# Reading a minibinder interface, mutation by mutation

The target, a polymerase beta nucleotidyltransferase domain-containing protein from Candidatus Methanofastidiosa: MSDPLIDKFQKEAVPIIIKEFKPNRLILFGSRIKGNVRADSDIDVILISPFFENIKSVNRMSIFLKKVPFKKHIDYLCYTNEEFNIIQEESGIIQSALKNSLDVEV

The starting 90-residue minibinder: SKERLEIAEDDLLEFIEGLDNLDSDEAFLLLFIIFKESVIKEVPEEKREKLKKIKSEEEFKKIKKAKEEGKSKEELFEMIVNKFNKVINQ

Here is the predicted structure of the unmutated complex.
Amino acid sequence: MSDPLIDKFQKEAVPIIIKEFKPNRLILFGSRIKGNVRADSDIDVILISPFFENIKSVNRMSIFLKKVPFKKHIDYLCYTNEEFNIIQEESGIIQSALKNSLDVEV
Amino acid sequence: SKERLEIAEDDLLEFIEGLDNLDSDEAFLLLFIIFKESVIKEVPEEKREKLKKIKSEEEFKKIKKAKEEGKSKEELFEMIVNKFNKVINQ
């Protein structure tokens, strides 16, 4: 079962992300991953990397997109490990969403 | 009186701008949680425990409802600032 947007992201964006950010984790989630997809639904991407440790959250997306110009229907959320641990412990909604996520090999 | 309001205002403005760019409740909640964490890191240590008690899922639901009701970005900004100021003053 394949989604053209996910396939294109894995083929075109993931190699660049691995090279530029050396992520600890790269996680896809949202309705397209759960299979309840509408034709116009976006993919949500969580990028977890020490690259962001000294970068304010407001600057992360622009820095990311300069290195990985793959924005079409994909929302990027960039975190450090520490931030992601806080997120997971704070929200049952987030924990539930991540049960149906796809961890990309990094 | 505005000294507390200025803490993390650029991060709050980015969160509010992000509400127009994201399509999922989970992505909005993730943005709110990281915004809250950025505020916690920038306030004096004695206020951090009070801010940690803000229940992110509850506040996110209020913000989402207000946005669906047509509240302006300025109204959403003030709503969030007022909550944070109320909490640090308790």
């Amino acid at each position: 079962m394949s989604d053209p947007l996910i396939d294109k992201f894995q083929k075109e964006a993931v190699p660049i992300i691995i090279k530029e950010f050396k992520p600890n984790r790269l996680i896809l989630f949202g309705s397209r991953i759960k299979g309840n997809v509408r034709a116009d639904s976006d993919i949500d991407v969580i990028l977890i990397s020490p690259f962001f440790e000294n970068i304010k959250s407001v600057n992360r997306m622009s820095i990311f997109l300069k290195k990985v110009p793959f924005k079409k229907h994909i929302d990027y959320l960039c975190y450090t490990n520490e931030e992601f641990n806080i997120i997971q412990e704070e929200s049952g909604i987030i924990q539930s969403a991540l049960k149906n996520s796809l961890d990309v090999e990094v | 009186s505005k000294e507390r309001l200025e803490i993390a205002e650029d991060d709050l403005l980015e969160f509010i701008e992000g509400l127009d760019n994201l399509d999922s409740d989970e992505a909005f909640l993730l943005l709110f949680i990281i915004f809250k964490e950025s505020v916690i890191k920038e306030v004096p240590e004695e206020k951090r425990e009070k801010l940690k008690k803000i229940k992110s899922e509850e506040e996110f639901k209020k913000i989402k409802k207000a946005k669906e009701e047509g509240k302006s970005k300025e109204e959403l900004f003030e709503m969030i600032v007022n909550k944070f100021n109320k909490v640090i003053n308790q």

The target site combines hydrophobic side chains (Phe29, Ile46, Leu77, Tyr79, Ile87, Ile93, Ile94) with polar ones such as Lys56, Ser57, Asp75, Glu90 and Ser91. All structures and binding effects here come from computation, not experiment. Each trial mutates the binder and is compared with the baseline, the best design so far.

## Trial 1: Leu30Met

Leu30, in binder helix 2, sits against target Phe29, Ile46, Leu77, Tyr79, Ile87 and Ile94. How does methionine compare?

Prediction: The mutation is computed to be strongly favorable and enters the baseline. Met30 keeps this packing except for Leu77, and loses a backbone hydrogen bond to Tyr79. Its flexible chain may fit better, though the contacts alone do not explain the gain.

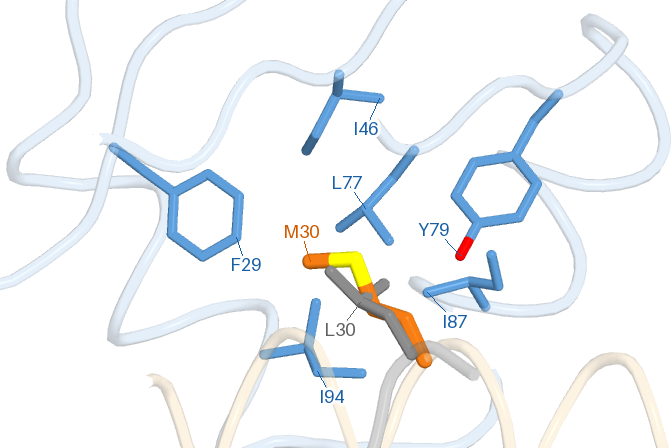
Leu30Met (old side chain gray, new orange) among target Phe29, Ile46, Leu77, Tyr79, Ile87 and Ile94 (blue). The close-ups each come from a single predicted structure, whose polar contacts are dashed; the discussion ignores those that don't recur across predictions.

## Trial 2: Asp11Arg + Ser56Asp

Binder Asp11 grazes target Ser57 and Val58, while binder Ser56 hydrogen-bonds to target Glu90. What do these new charges do?

Prediction: They are predicted to impair binding greatly. Arg11 forms a salt bridge with target Glu83 but approaches the like-charged Arg60. Asp56 loses the hydrogen bond, plausibly repelled by Glu90.

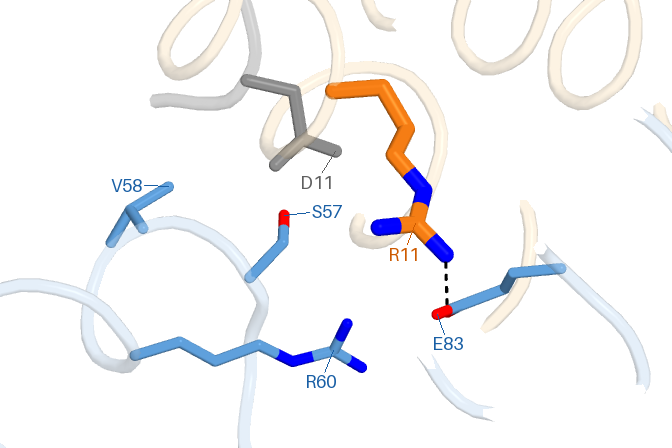
Asp11Arg with target Ser57, Val58, Arg60 and Glu83.

## Trial 3: Asp10Arg + Asp23Arg + Met30Trp

Binder Asp10 contacts target Val58, Asp23 lies beside target Asp42, and Met30 occupies the hydrophobic patch. How do larger residues fare?

Prediction: The set is computed to be very unfavorable, with no reliable bound arrangement. Tryptophan may be too bulky, but the arginines could also contribute.

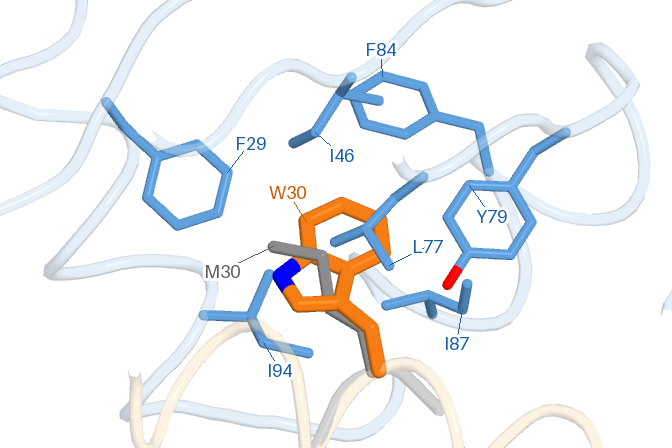
Met30Trp with target Phe29, Ile46, Tyr79 and Ile87.

## Trial 4: Leu29Tyr + Met30Glu

Binder Leu29 rests on target Ile93 and Ile94, next to Met30 in the patch. What follows from making both more polar?

Prediction: The pair is predicted to impair binding severely, and the binder's placement becomes uncertain. Burying a charge among hydrophobic residues is a likely cost.

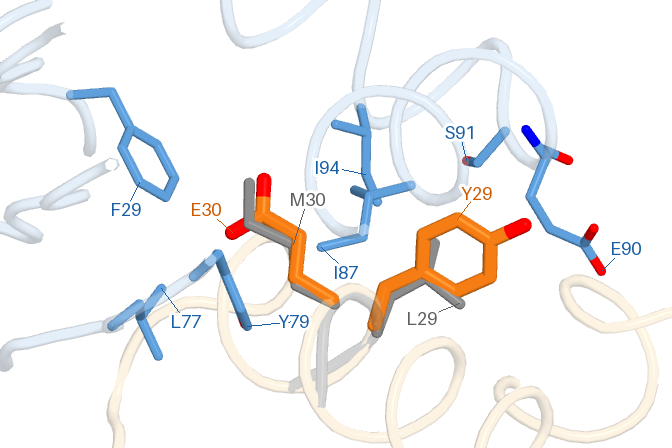
Leu29Tyr + Met30Glu laid onto the baseline pose, with target Phe29, Tyr79, Ile87 and Ile94.

## Trial 5: Glu57Leu

Glu57, in binder helix 4, hydrogen-bonds to target Ser91 and the backbone of Gly92 and Ile93. How does leucine do here?

Prediction: It is computed to be unfavorable. Leu57 touches target Ile93, but its side chain cannot accept hydrogen bonds, which probably explains the loss.

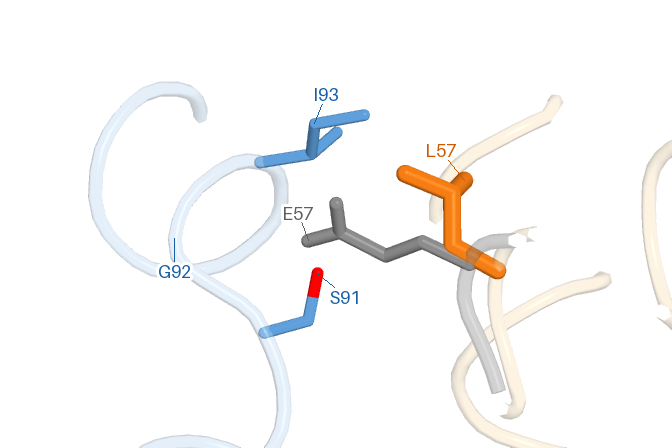
Glu57Leu with target Ser91, Gly92 and Ile93.

## Trial 6: Leu22Val + Ile33Pro

Binder loop residue Leu22 contacts target Asp75 and Leu77; Ile33 contacts target Ile87 and Glu90. What happens when both shrink?

Prediction: Together they are predicted to impair binding greatly. Val22 only brushes Asp75, and Pro33 loses Ile87. Proline may also distort helix 2.

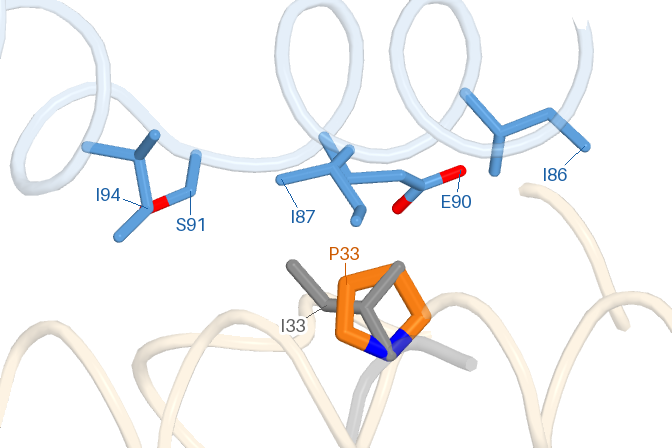
Ile33Pro with target Ile86, Ile87 and Glu90.

## Trial 7: Glu14Asp + Ala27Leu + Glu57Arg

Binder Glu14 hydrogen-bonds to target Ser57 and Val58, Ala27 skims target Phe29, Asp44 and Leu77, and Glu57 engages target residues 91–93. What is the combined effect?

Prediction: It is computed to be highly unfavorable, leaving no dependable pose. Leucine may crowd the interface, and arginine cannot replace a carboxylate as an acceptor.

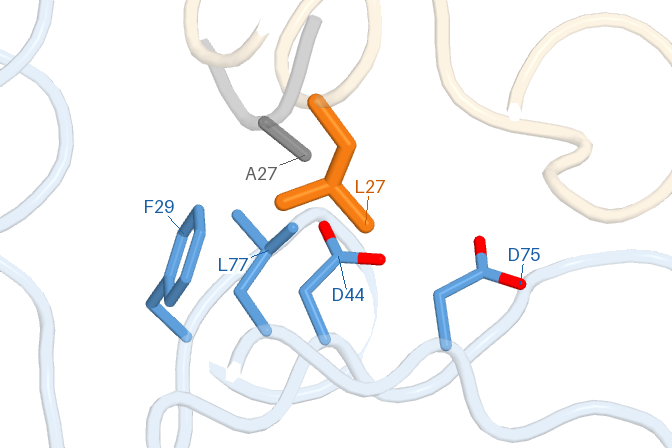
Ala27Leu with target Phe29, Asp44, Asp75 and Leu77.

## Trial 8: Glu14Arg + Ile33Pro

Binder Glu14 meets target Ser57 and Val58, and Ile33 meets target Ile87 and Glu90. How does this pairing fare?

Prediction: It is predicted to impair binding sharply, and no convincing complex emerges. A mid-helix proline is again suspect, though its effect is not isolated.

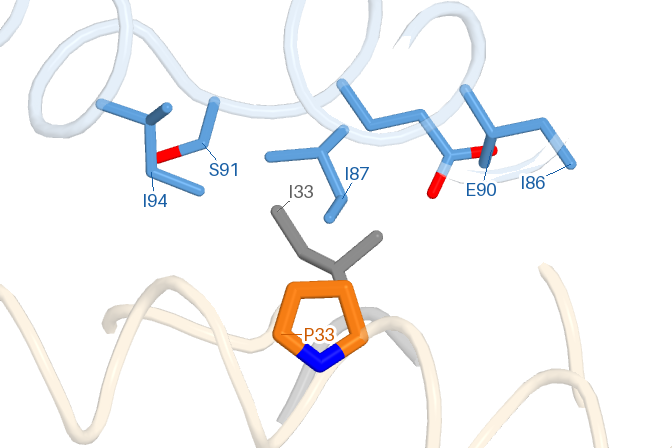
Ile33Pro with target Ile87, Glu90 and Ile94.

## Trial 9: Glu57Asp + Phe60Tyr

Binder Glu57 hydrogen-bonds to target residues 91–93, while Phe60 has no steady target contact. What do two conservative mutations do?

Prediction: They are predicted to improve binding, and both join the baseline. Asp57 preserves the hydrogen bonds, and Tyr60 reaches target Ile93. The shorter acid, the added packing or both may help.

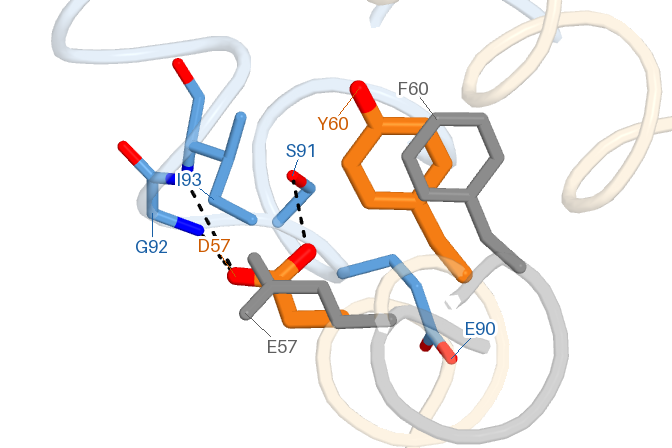
Glu57Asp + Phe60Tyr with target Ser91, Gly92 and Ile93.

## Trial 10: Asp23Asn + Glu26Ile + Leu31Glu

Binder Asp23 lies near target Asp42 and Asp75, Glu26 contacts target Phe29, Ile94 and Ala97, and Leu31 grazes target Tyr79. What comes of rearranging the charges?

Prediction: The combination is computed to be favorable and becomes the baseline. Asn23 hydrogen-bonds to target Asp75 and the His73 backbone, Ile26 rests on Phe29 and Ala97, and Glu31 hydrogen-bonds to Ser57 and Tyr79. Binder Asp11 and Glu14 gain salt bridges with target Lys56. Each mutation seems better matched to its surroundings, but credit is shared.

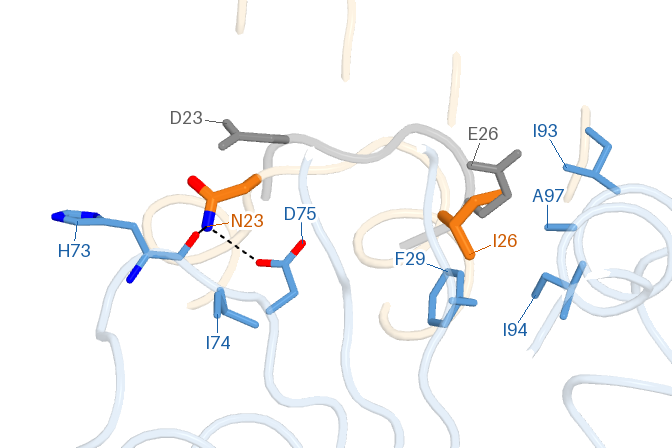
Asp23Asn + Glu26Ile with target Phe29, His73, Asp75 and Ala97.

## Trial 11: Ile26Ala + Leu29Tyr + Glu37Asp

Binder Ile26 covers target Phe29 and Ala97, Leu29 covers target Ile93 and Ile94, and Glu37 touches target Ile86. How does resizing them turn out?

Prediction: It is computed to be unfavorable. Tyr29 adds a hydrogen bond to target Ser91 and Asp37 retains Ile86, but Ala26 loses Ala97. Lost backbone hydrogen bonds from binder Asn23 and Ser24 to target Asp75 may also matter.

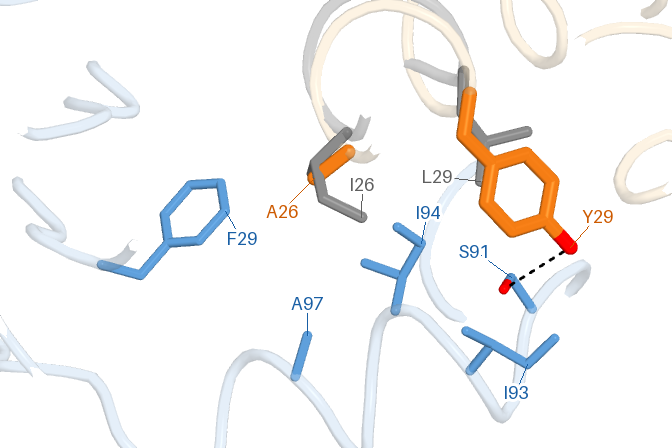
Ile26Ala + Leu29Tyr with target Phe29, Ser91, Ile93 and Ala97.

## Trial 12: Asp11Tyr + Glu31Ser + Ile34Asp

Binder Asp11 pairs with target Lys56, Glu31 bonds to target Ser57 and Tyr79, and Ile34 nestles against target Tyr79, Glu83 and Ile87. What results from replacing all three?

Prediction: The set is predicted to impair binding severely, without a trustworthy pose. It probably sacrifices polar contacts while putting an acid near Glu83.

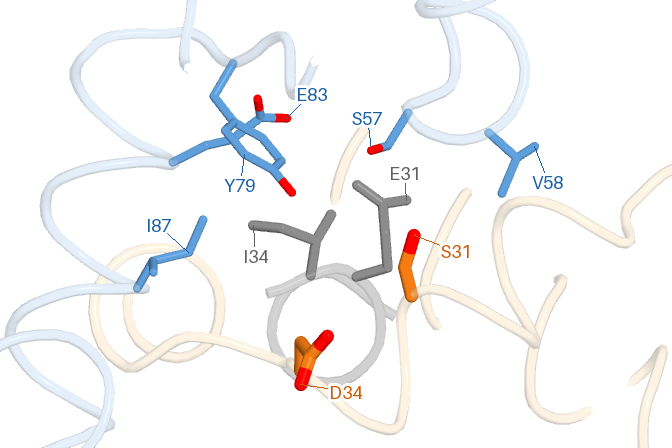
Glu31Ser + Ile34Asp laid onto the baseline pose, with target Ser57, Tyr79, Glu83 and Ile87.

## Trial 13: Leu22Pro + Glu31Leu + Asp57Glu

Binder Leu22 brushes target Met61, Asp75 and Leu77, Glu31 bonds to target Ser57 and Tyr79, and Asp57 to target residues 91–93. How do a proline and two reversions fare?

Prediction: They are computed to be strongly unfavorable. Pro22 makes only glancing contacts, Leu31 forfeits its hydrogen bonds, Glu57 misses target Gly92, and the Lys56 salt bridges disappear. These polar losses probably add up.

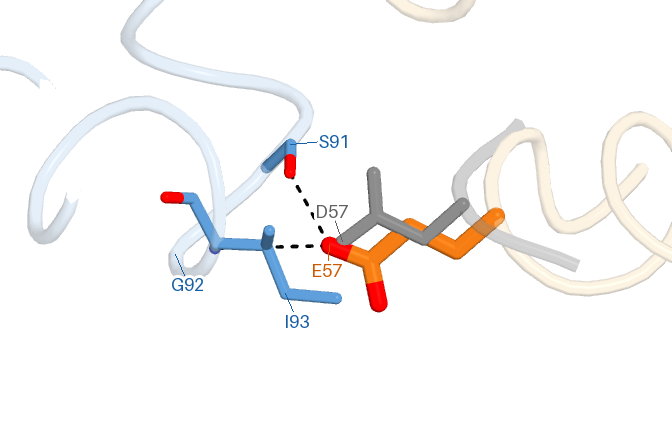
Asp57Glu with target Ser91, Gly92 and Ile93.

## Trial 14: Ile34Leu

Binder Ile34 sits against target Tyr79, Glu83 and Ile87. How does its isomer compare?

Prediction: Leucine is predicted to impair binding greatly, and no reliable placement is found. With hydrophobicity nearly unchanged, isoleucine's branching pattern seems important.

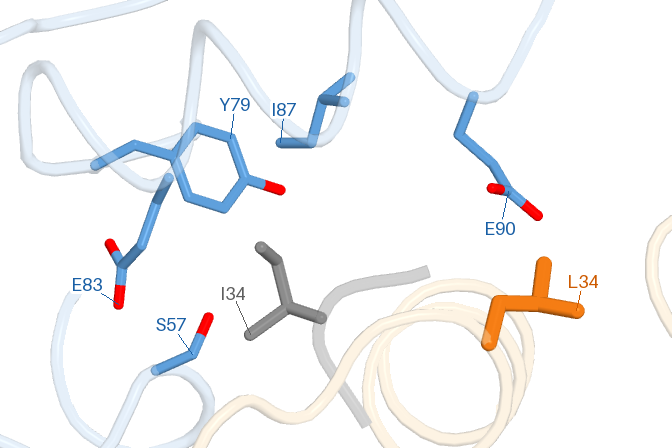
Ile34Leu laid onto the baseline pose, with target Tyr79, Glu83 and Ile87.

## Trial 15: Ile34Leu + Glu74Asp

Binder Ile34 has those same neighbors, while Glu74, in helix 5, makes no steady target contact. What happens when both change?

Prediction: The pair is computed to be very unfavorable. The binder shifts, and neither new residue holds a target contact. As in trial 14, Leu34 is the likely cause.

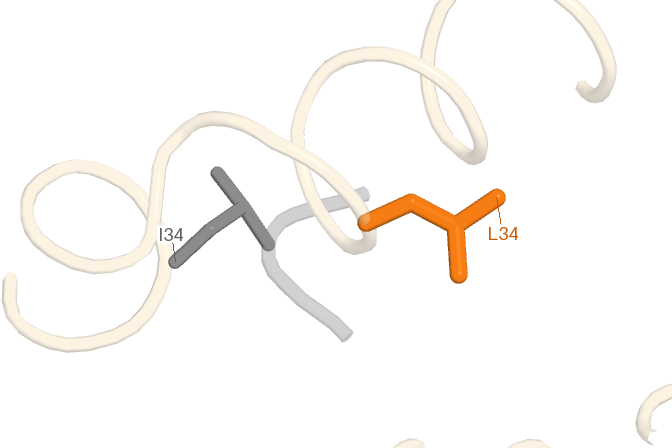
Ile34Leu with the old binder laid onto the new pose and no target residue close enough to draw.

## Trial 16: Met30Leu + Glu31Leu + Val87Ile

Binder Met30 fills the hydrophobic patch, Glu31 bonds to target Ser57 and Tyr79, and Val87 lacks steady target contact. What do these aliphatic replacements do?

Prediction: They are predicted to impair binding heavily, leaving the pose uncertain. Undoing trial 1 and removing Glu31's hydrogen bonds probably both contribute.

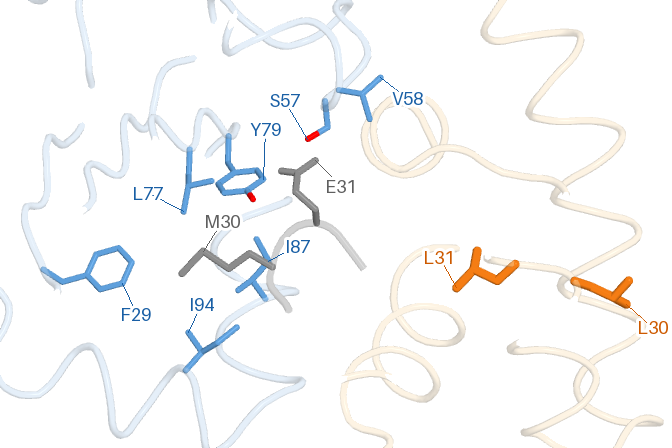
Met30Leu + Glu31Leu laid onto the baseline pose, with target Phe29, Ser57, Tyr79 and Ile87.

## Trial 17: Phe77Lys

Phe77, in binder helix 5, has no steady target contact. What does lysine do here?

Prediction: It is computed to be roughly neutral, so the baseline stays. Lys77 also remains off the interface, which probably explains the indifference.

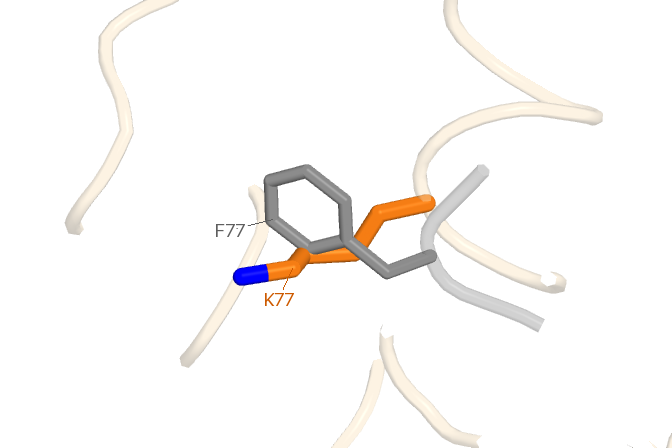
Phe77Lys, with no target residue close enough to draw.

## Trial 18: Glu14Arg + Ala27Met + Lys41Glu

Binder Glu14 pairs with target Lys56, Ala27 touches target Asp75 and Leu77, and Lys41 grazes target Glu82. How do two charge reversals and a longer side chain fare?

Prediction: They are computed to be highly unfavorable, with no credible bound arrangement. Both reversals could bring like charges together, and methionine may lack room.

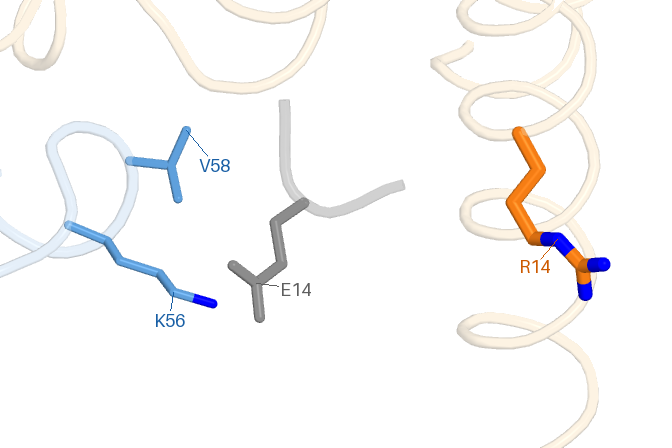
Glu14Arg laid onto the baseline pose, with target Lys56 and Val58.

## Trial 19: Lys2Glu + Phe77Lys

Neither binder Lys2 nor Phe77 steadily touches the target. What is the effect of mutating both?

Prediction: Computed binding is about unchanged, and the baseline stands. Both new residues stay clear of the target, probably explaining the small effect.

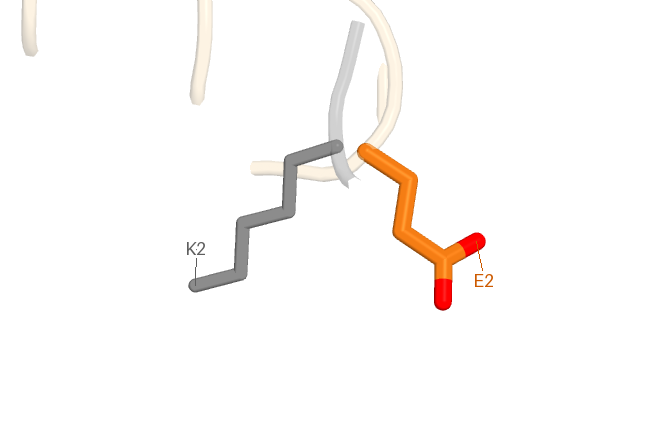
Lys2Glu, with no target residue close enough to draw.

## The final design

The best design, from trial 10, carries Asp23Asn + Glu26Ile + Leu30Met + Leu31Glu + Glu57Asp + Phe60Tyr. It is predicted to bind far better than the start, with a confidently modelled interface.

Its sequence: SKERLEIAEDDLLEFIEGLDNLNSDIAFLMEFIIFKESVIKEVPEEKREKLKKIKSDEEYKKIKKAKEEGKSKEELFEMIVNKFNKVINQ

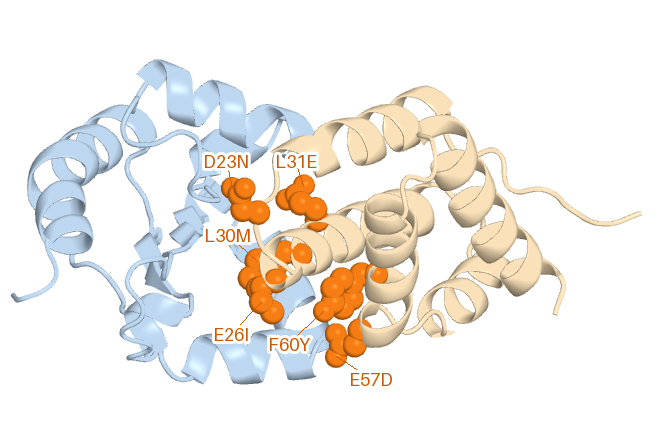
The final complex, with the target pale blue, the binder pale orange and mutated side chains as orange spheres.

## What this target wants

The predictions favor a closely fitted hydrophobic face on binder helix 2. Single mutations support methionine over leucine at 30 and isoleucine over leucine at 34. Ile26, Ala27, Leu29 and Ile33 complete the face, though their evidence comes from combined mutations.

Around it, the predictions favor specific polar partners: binder Asp11 and Glu14 for target Lys56, neutral Asn23 and Ser24 for target Asp75, and Glu31 for target Ser57 and Tyr79. Binder Lys36 and Ser56 meet target Glu90, while an acid at binder position 57 engages target residues 91–93.

They argue against leucine at 57 and, less directly, against proline at 33, charge or extra bulk at 30, large residues at 27, and like charges facing each other.